# Swapping residues in a nanobody against ATW55_06850

The target is the putative regulatory protein ATW55_06850, from Bacillota.

Target sequence: MNDRLIDLGYGSYVASSRILAIVNPESAPIKRLIQDAREQMKLIDATFGKKTRAVIMADSGHVILAAIEPEAVTARATQDPDKDVHKAQEAGN

Starting nanobody, numbered sequentially like the target: QVQLQESGGGLVQAGGSLRLSCAASGSTSGIEQMDWDRQAPGKQRELVATIYLDVFISYADSVKGRFTISRDNAKNTVYLQMNSLKPEDTAVYYCNAIEFLGGGEAYEYWGQGTQVTVSS

Predicted structure:
Amino acid sequence: MNDRLIDLGYGSYVASSRILAIVNPESAPIKRLIQDAREQMKLIDATFGKKTRAVIMADSGHVILAAIEPEAVTARATQDPDKDVHKAQEAGN
Amino acid sequence: QVQLQESGGGLVQAGGSLRLSCAASGSTSGIEQMDWDRQAPGKQRELVATIYLDVFISYADSVKGRFTISRDNAKNTVYLQMNSLKPEDTAVYYCNAIEFLGGGEAYEYWGQGTQVTVSS
Repeated sequence: MNDRLIDLGYGSYVASSRILAIVNPESAPIKRLIQDAREQMKLIDATFGKKTRAVIMADSGHVILAAIEPEAVTARATQDPDKDVHKAQEAGN
Repeated sequence: QVQLQESGGGLVQAGGSLRLSCAASGSTSGIEQMDWDRQAPGKQRELVATIYLDVFISYADSVKGRFTISRDNAKNTVYLQMNSLKPEDTAVYYCNAIEFLGGGEAYEYWGQGTQVTVSS
């Protein structure tokens, strides 16, 4: 497996190395970005009917909606078995 | 202009495993999404698993933890590893690819389907 998959819940996963940004869905600019992606058929809805809590922008141009918090996606995106020692030191608050 | 060929179906006992393959040929550079769908007799087709490039994977709730979708980009082939098979997994499994052309047009490409039968 060449890329770590991040569990988004409900059976969905995103490749860690392909994430450009993880943002909150609440602002008007992000809501417009989501609608633009939908119109371009670049929107992936991974919420499964639950409230959108994170918006993930991939380097492929896709916008992914997730029902887990942005902080959870970020934490999972930075976790790597080979890098856990480094990140464990940072997670000490 | 894209042809999809499934293989790997068959008859298997409950608890067993099968691996389905979907080979894509033709003008495949514009294909971003490939799915496995299934249709049991008398039921509507249901989405089983989705893969978008090497970016995003999703599974239907009924198969998560048992099925794994993967992709070999060098062979333009998508796989579905099916483990812990149950009689309710019996269906014709179809490979699907979606090409977005812009302007509101998209082409869906379907394979011919491969039968999976899980006996109890």

Nothing here is measured in a lab: every structure and every outcome is a computed prediction.

## 1. F56L + S58T

In the binder's CDR2, F56 packs against target S12, I44, A46 and I64, while S58 hydrogen-bonds to S12. Predicted affinity falls far below that of the parent, the best design so far, and no reliable pose emerges. Leucine may underfill the ring's hydrophobic site, or threonine's extra methyl may crowd S12.

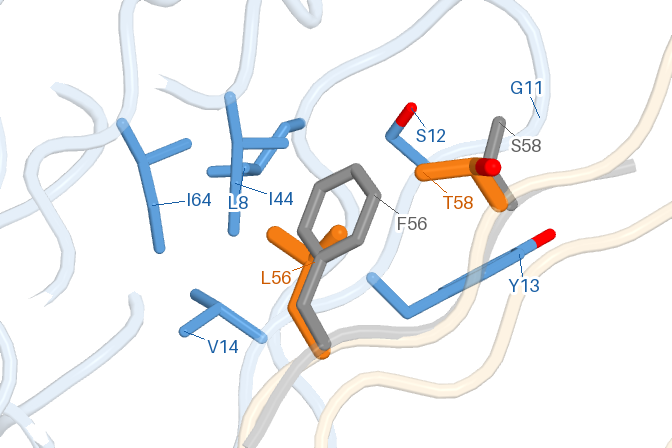
F56L + S58T near target S12, I44 and I64, with old side chains gray, new ones orange and target residues blue. Dashes in these pictures mark polar contacts in a single prediction; the discussion ignores those that don't recur across predictions.

## 2. E32R + S58A

Binder E32, in CDR1, forms a salt bridge with target K42, and S58 hydrogen-bonds to target S12. The variant is predicted to bind far worse, with no dependable pose. Arginine would put like charges together, and alanine has no hydroxyl for S12, so either could be responsible.

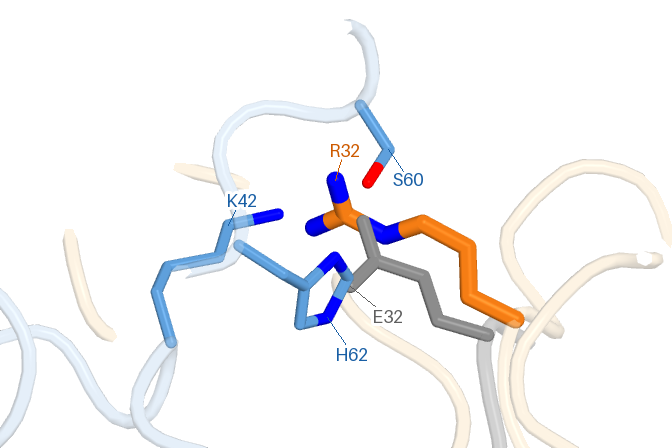
E32R laid onto the earlier design's pose, near target K42, S60 and H62.

## 3. D54S + F56M

In CDR2, D54 only grazes target A15 and R18, while F56 sits against I44 and I64. Modeling suggests a large loss of affinity and leaves the pose uncertain. The swaps remove a negative charge near R18 and a rigid ring from a hydrophobic site, both plausible costs.

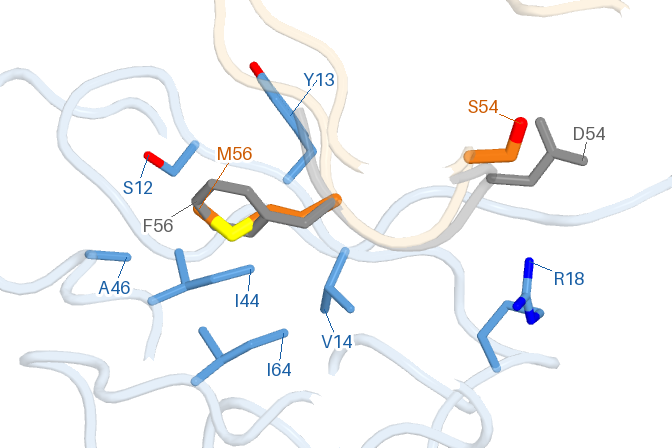
D54S + F56M near target R18, I44 and I64.

## 4. E32L + Y59D

Binder E32 pairs with target K42. Y59, in CDR2, packs on target Y13 and makes a backbone hydrogen bond with G11. This variant brings a large predicted loss, without a credible pose. Leucine cannot form the salt bridge, and aspartate is probably a poor partner for Y13's ring.

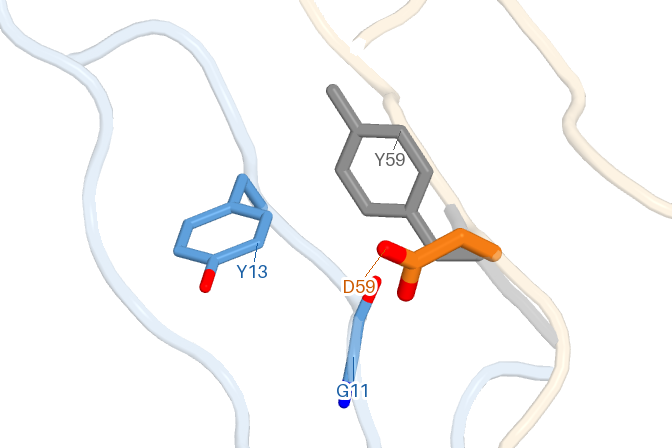
Y59D laid onto the earlier design's pose, near target G11 and Y13.

## 5. F56L + F100L

Binder F56 covers the target patch around I44, and F100, in CDR3, rests on target M41. Predicted affinity is sharply diminished, and the binder cannot be placed with confidence. Both F56L variants fare badly, which hints that hydrophobicity alone is not enough there, though neither isolates the swap.

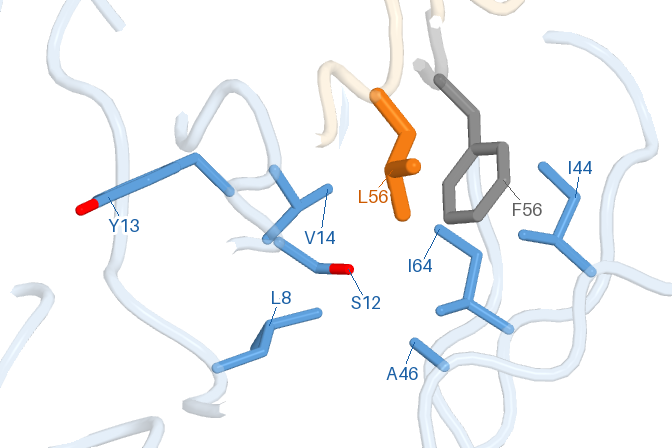
F56L near target S12, I44, A46 and I64.

## 6. Y52N + D54N

In CDR2, Y52 packs on target I44, and D54 brushes A15 and R18. The variant is expected to bind much worse, and its pose is unresolved. A small, polar asparagine at 52 would cover I44 poorly, while one at 54 gives up the charge near R18.

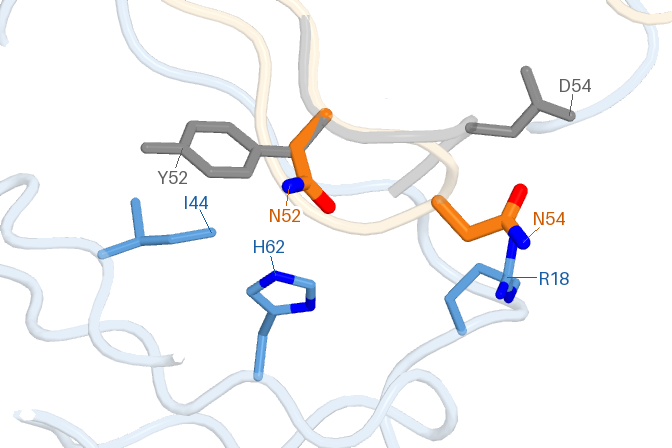
Y52N + D54N laid onto the earlier design's pose, near target R18, I44 and H62.

## 7. E32L + Y59H

Binder E32 again starts out paired with target K42, and Y59 lies along G11 and Y13. Modeling points to a steep drop in affinity, with no trustworthy pose. Every variant replacing E32 has now fared badly, making the lost salt bridge a reasonable suspect.

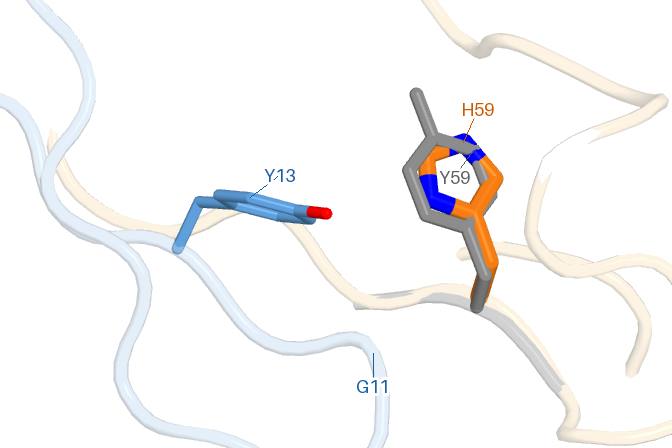
Y59H laid onto the earlier design's pose, near target G11 and Y13.

## 8. I57R + F100Y

I57, in CDR2, packs on target Y13 and hydrogen-bonds to it backbone to backbone, while F100 touches M41. The result is a predicted affinity gain, and this variant becomes the parent.

R57 keeps the backbone bond and packs on target L5 rather than Y13, and Y100 stays on M41. Arginine's long aliphatic stem may help by reaching L5, but the new tyrosine could also contribute.

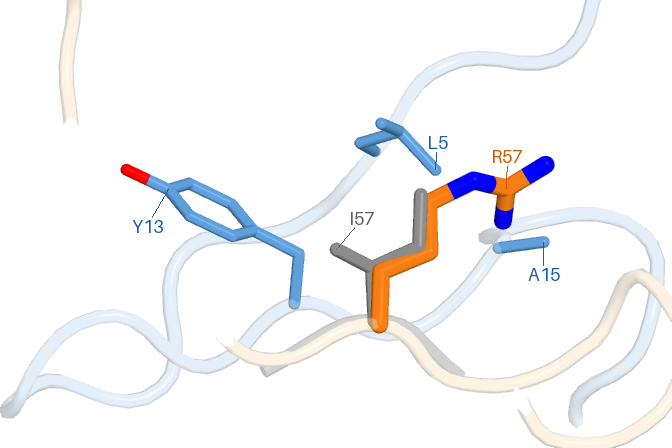
I57R near target L5, Y13 and A15.

## 9. F56M + Y100I

Binder F56 spans target S12, I44, A46 and I64, and Y100 lies against M41. Predicted affinity is lower than the parent's.

M56 holds on to I44 and I64 but loses S12 and A46, while I100 still meets M41. Methionine seems to cover the site less fully than a flat ring, although losing the ring at 100 may matter too.

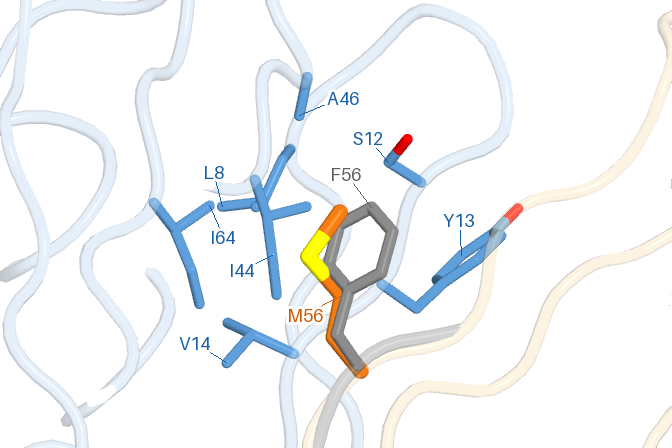
F56M near target S12, I44, A46 and I64.

## 10. L53R + F56W

L53, in CDR2, packs on target H62, and F56 occupies the patch around I44 and I64. The variant is predicted to bind far worse, with no convincing pose. Tryptophan may be too bulky for the site, or arginine may sit badly near H62 and the positive K42.

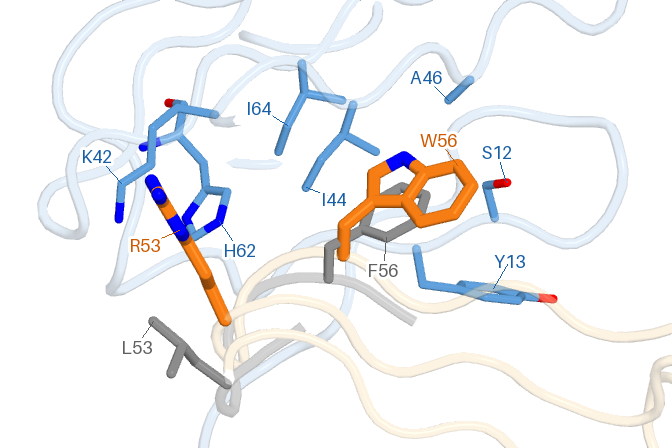
L53R + F56W laid onto the earlier design's pose, near target K42, I44, H62 and I64.

## 11. Q33R + Y59H

Q33, in CDR1, has no consistent contact with the target, while Y59 bonds to the G11 backbone and packs on Y13. Modeling suggests the binder gains affinity, so both swaps carry forward.

H59 keeps those contacts and adds a hydrogen bond to G11's backbone, plausibly through a ring nitrogen. Binder F56 also picks up target L8, and R57 picks up Y13. R33 makes no lasting contact, so histidine is the likelier contributor, though this is not isolated. Its success here casts further suspicion on E32L in variant 7, albeit in a different parent.

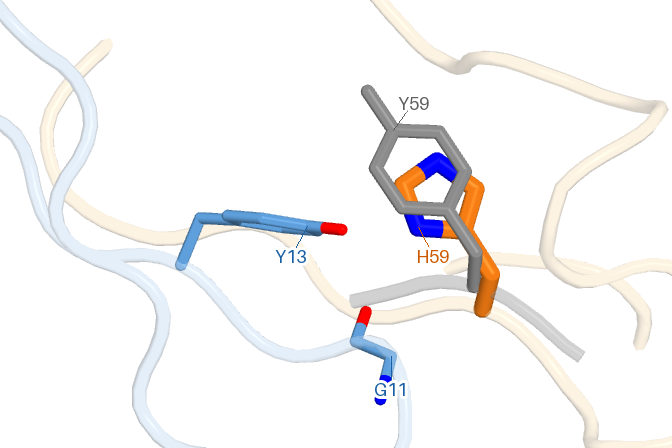
Y59H near target G11 and Y13.

## 12. E105R + A106Y

In CDR3, E105 skims target M41 and A106 packs against it. Predicted affinity rises, making this variant the new parent.

R105 remains marginal, and Y106 packs on M41, so the contacts do not settle the cause. A tyrosine ring could bury more of the methionine than alanine does, and the charge reversal may also play a part.

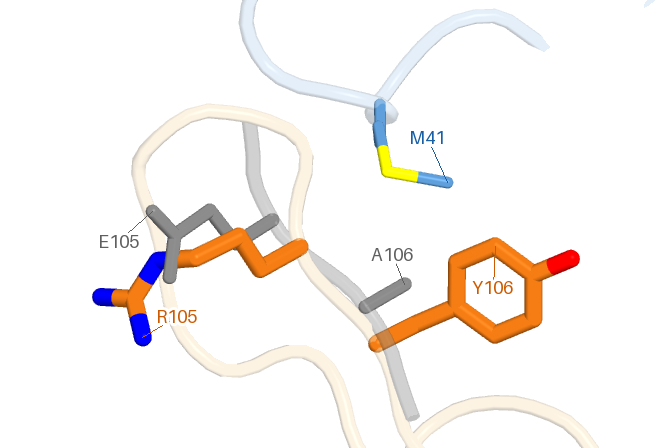
E105R + A106Y near target M41.

## 13. Y52I + S58K

Binder Y52 rests on target I44, and S58 both packs on and hydrogen-bonds to S12. Predicted affinity ends up far below the parent's.

I52 touches I44 and H62, but K58 loses the hydrogen bond and only grazes Y10, G11 and S12. Binder F56 also lets go of L8, and R57 stops packing on Y13. Lysine may be too long for this snug spot, loosening its neighbors, though the missing ring at 52 could share the blame.

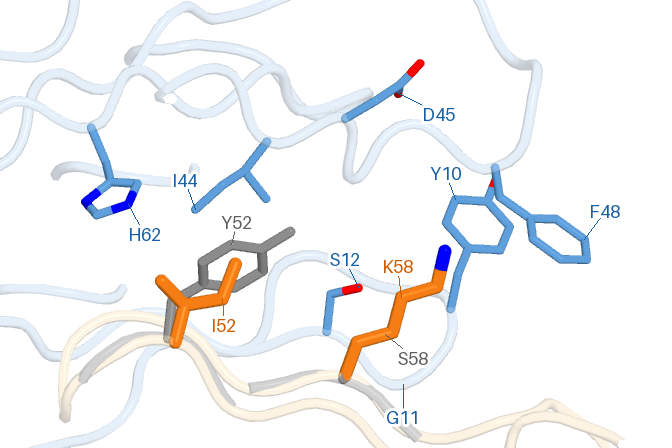
Y52I + S58K near target S12, I44 and H62.

## 14. R57P + Y100F

Binder R57 packs on target L5 and Y13 and bonds to Y13's backbone, while Y100 contacts M41. The variant is expected to bind far worse, and no firm pose appears. Proline lacks a backbone NH and likely disrupts the pairing with the target strand. It is the stronger suspect, since F100 simply restores the starting residue.

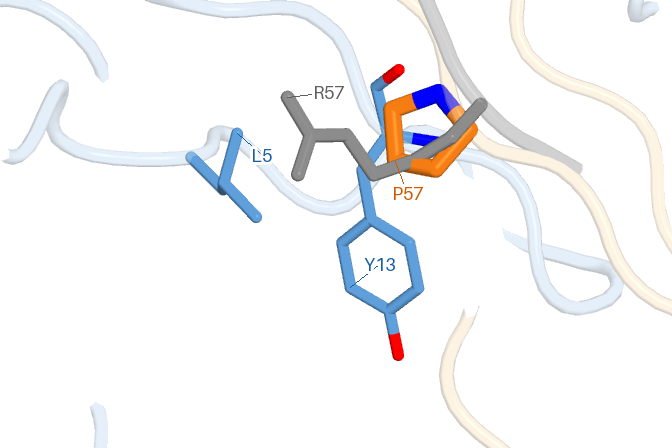
R57P laid onto the earlier design's pose, near target L5 and Y13.

## 15. Y52M + R105I

Binder Y52 packs on target I44, and R105 makes only glancing contact with M41. Modeling suggests the binder loses a great deal of affinity.

M52 still reaches I44, but I105 has no stable contact. Elsewhere, binder E32 loses a hydrogen bond to target H62, R57 its packing on Y13, and Y106 its packing on M41. Such scattered losses suggest a shifted fit, perhaps because tyrosine's ring helps seat the binder.

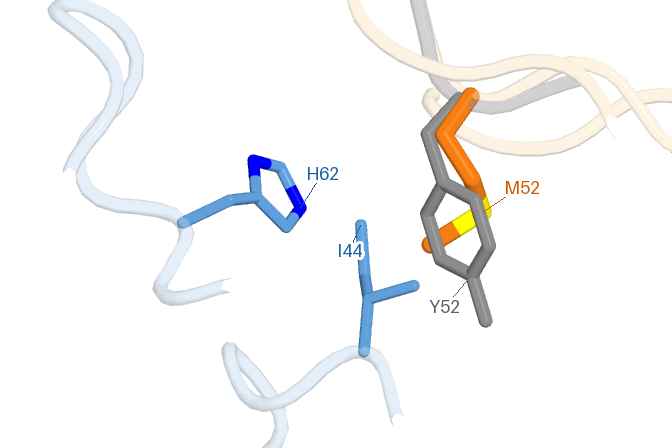
Y52M near target I44 and H62.

## 16. V55I + G104R

V55, in CDR2, makes a backbone hydrogen bond with target A15 and packs on R18, while G104, in CDR3, brushes E39 and M41. Predicted affinity is about level with the parent's, so the parent stays.

I55 keeps valine's contacts and adds target A58, to no evident benefit. R104 stays peripheral and forms no salt bridge with E39. Both positions seem to have room to spare, unless the effects cancel.

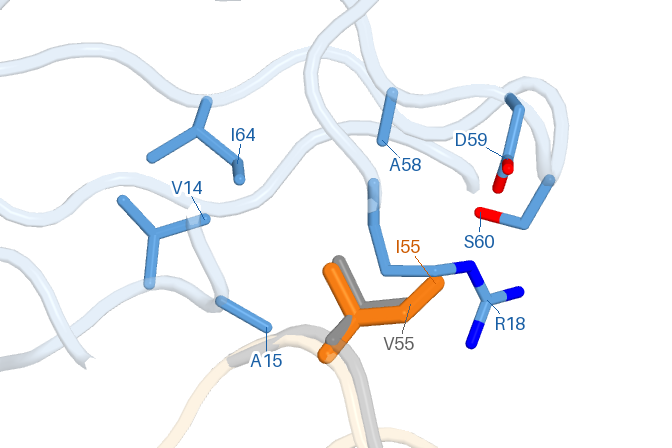
V55I near target A15, R18 and A58.

## What the predictions favor

The best design is variant 12, carrying Q33R + I57R + Y59H + F100Y + E105R + A106Y. It has a confidently modeled interface and is predicted to bind far better than the starting nanobody.

Final sequence: QVQLQESGGGLVQAGGSLRLSCAASGSTSGIERMDWDRQAPGKQRELVATIYLDVFRSHADSVKGRFTISRDNAKNTVYLQMNSLKPEDTAVYYCNAIEYLGGGRYYEYWGQGTQVTVSS

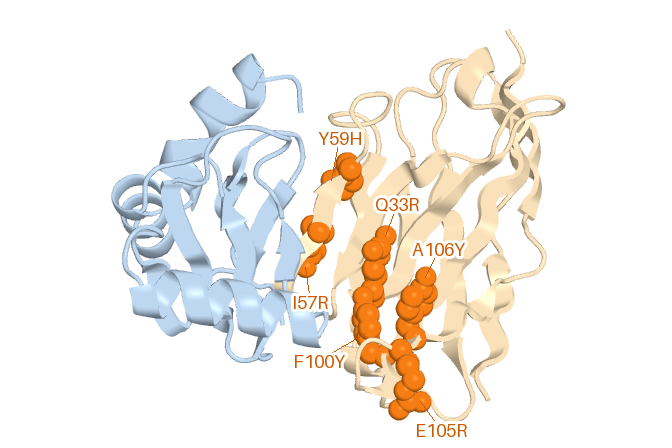
The final complex, with the target pale blue, the binder pale orange and side chains that differ from the start as orange spheres.

CDR2 carries most of the interface, with binder positions 55, 57 and 59 pairing backbone to backbone with target A15, Y13 and G11. Along that stretch, the predictions favor valine or isoleucine at 55, a long arginine reaching L5 and Y13 at 57, a small serine bonding to S12 at 58, and a hydrogen-bonding histidine at 59.

They also favor rings on the target's hydrophobic surfaces: binder F56 against L8, I44, A46 and I64, Y52 on I44, and Y100 and Y106 on M41. Acidic residues suit the target's positive charges, with binder E32 meeting K42 and, in the final model, D54 forming a salt bridge with R18.

The swaps all came in pairs, so individual preferences remain inferences. Still, the predictions argue against removing those acidic residues, replacing the rings at 52 and 56, putting arginine at 53 or proline at 57, and changing the serine at 58.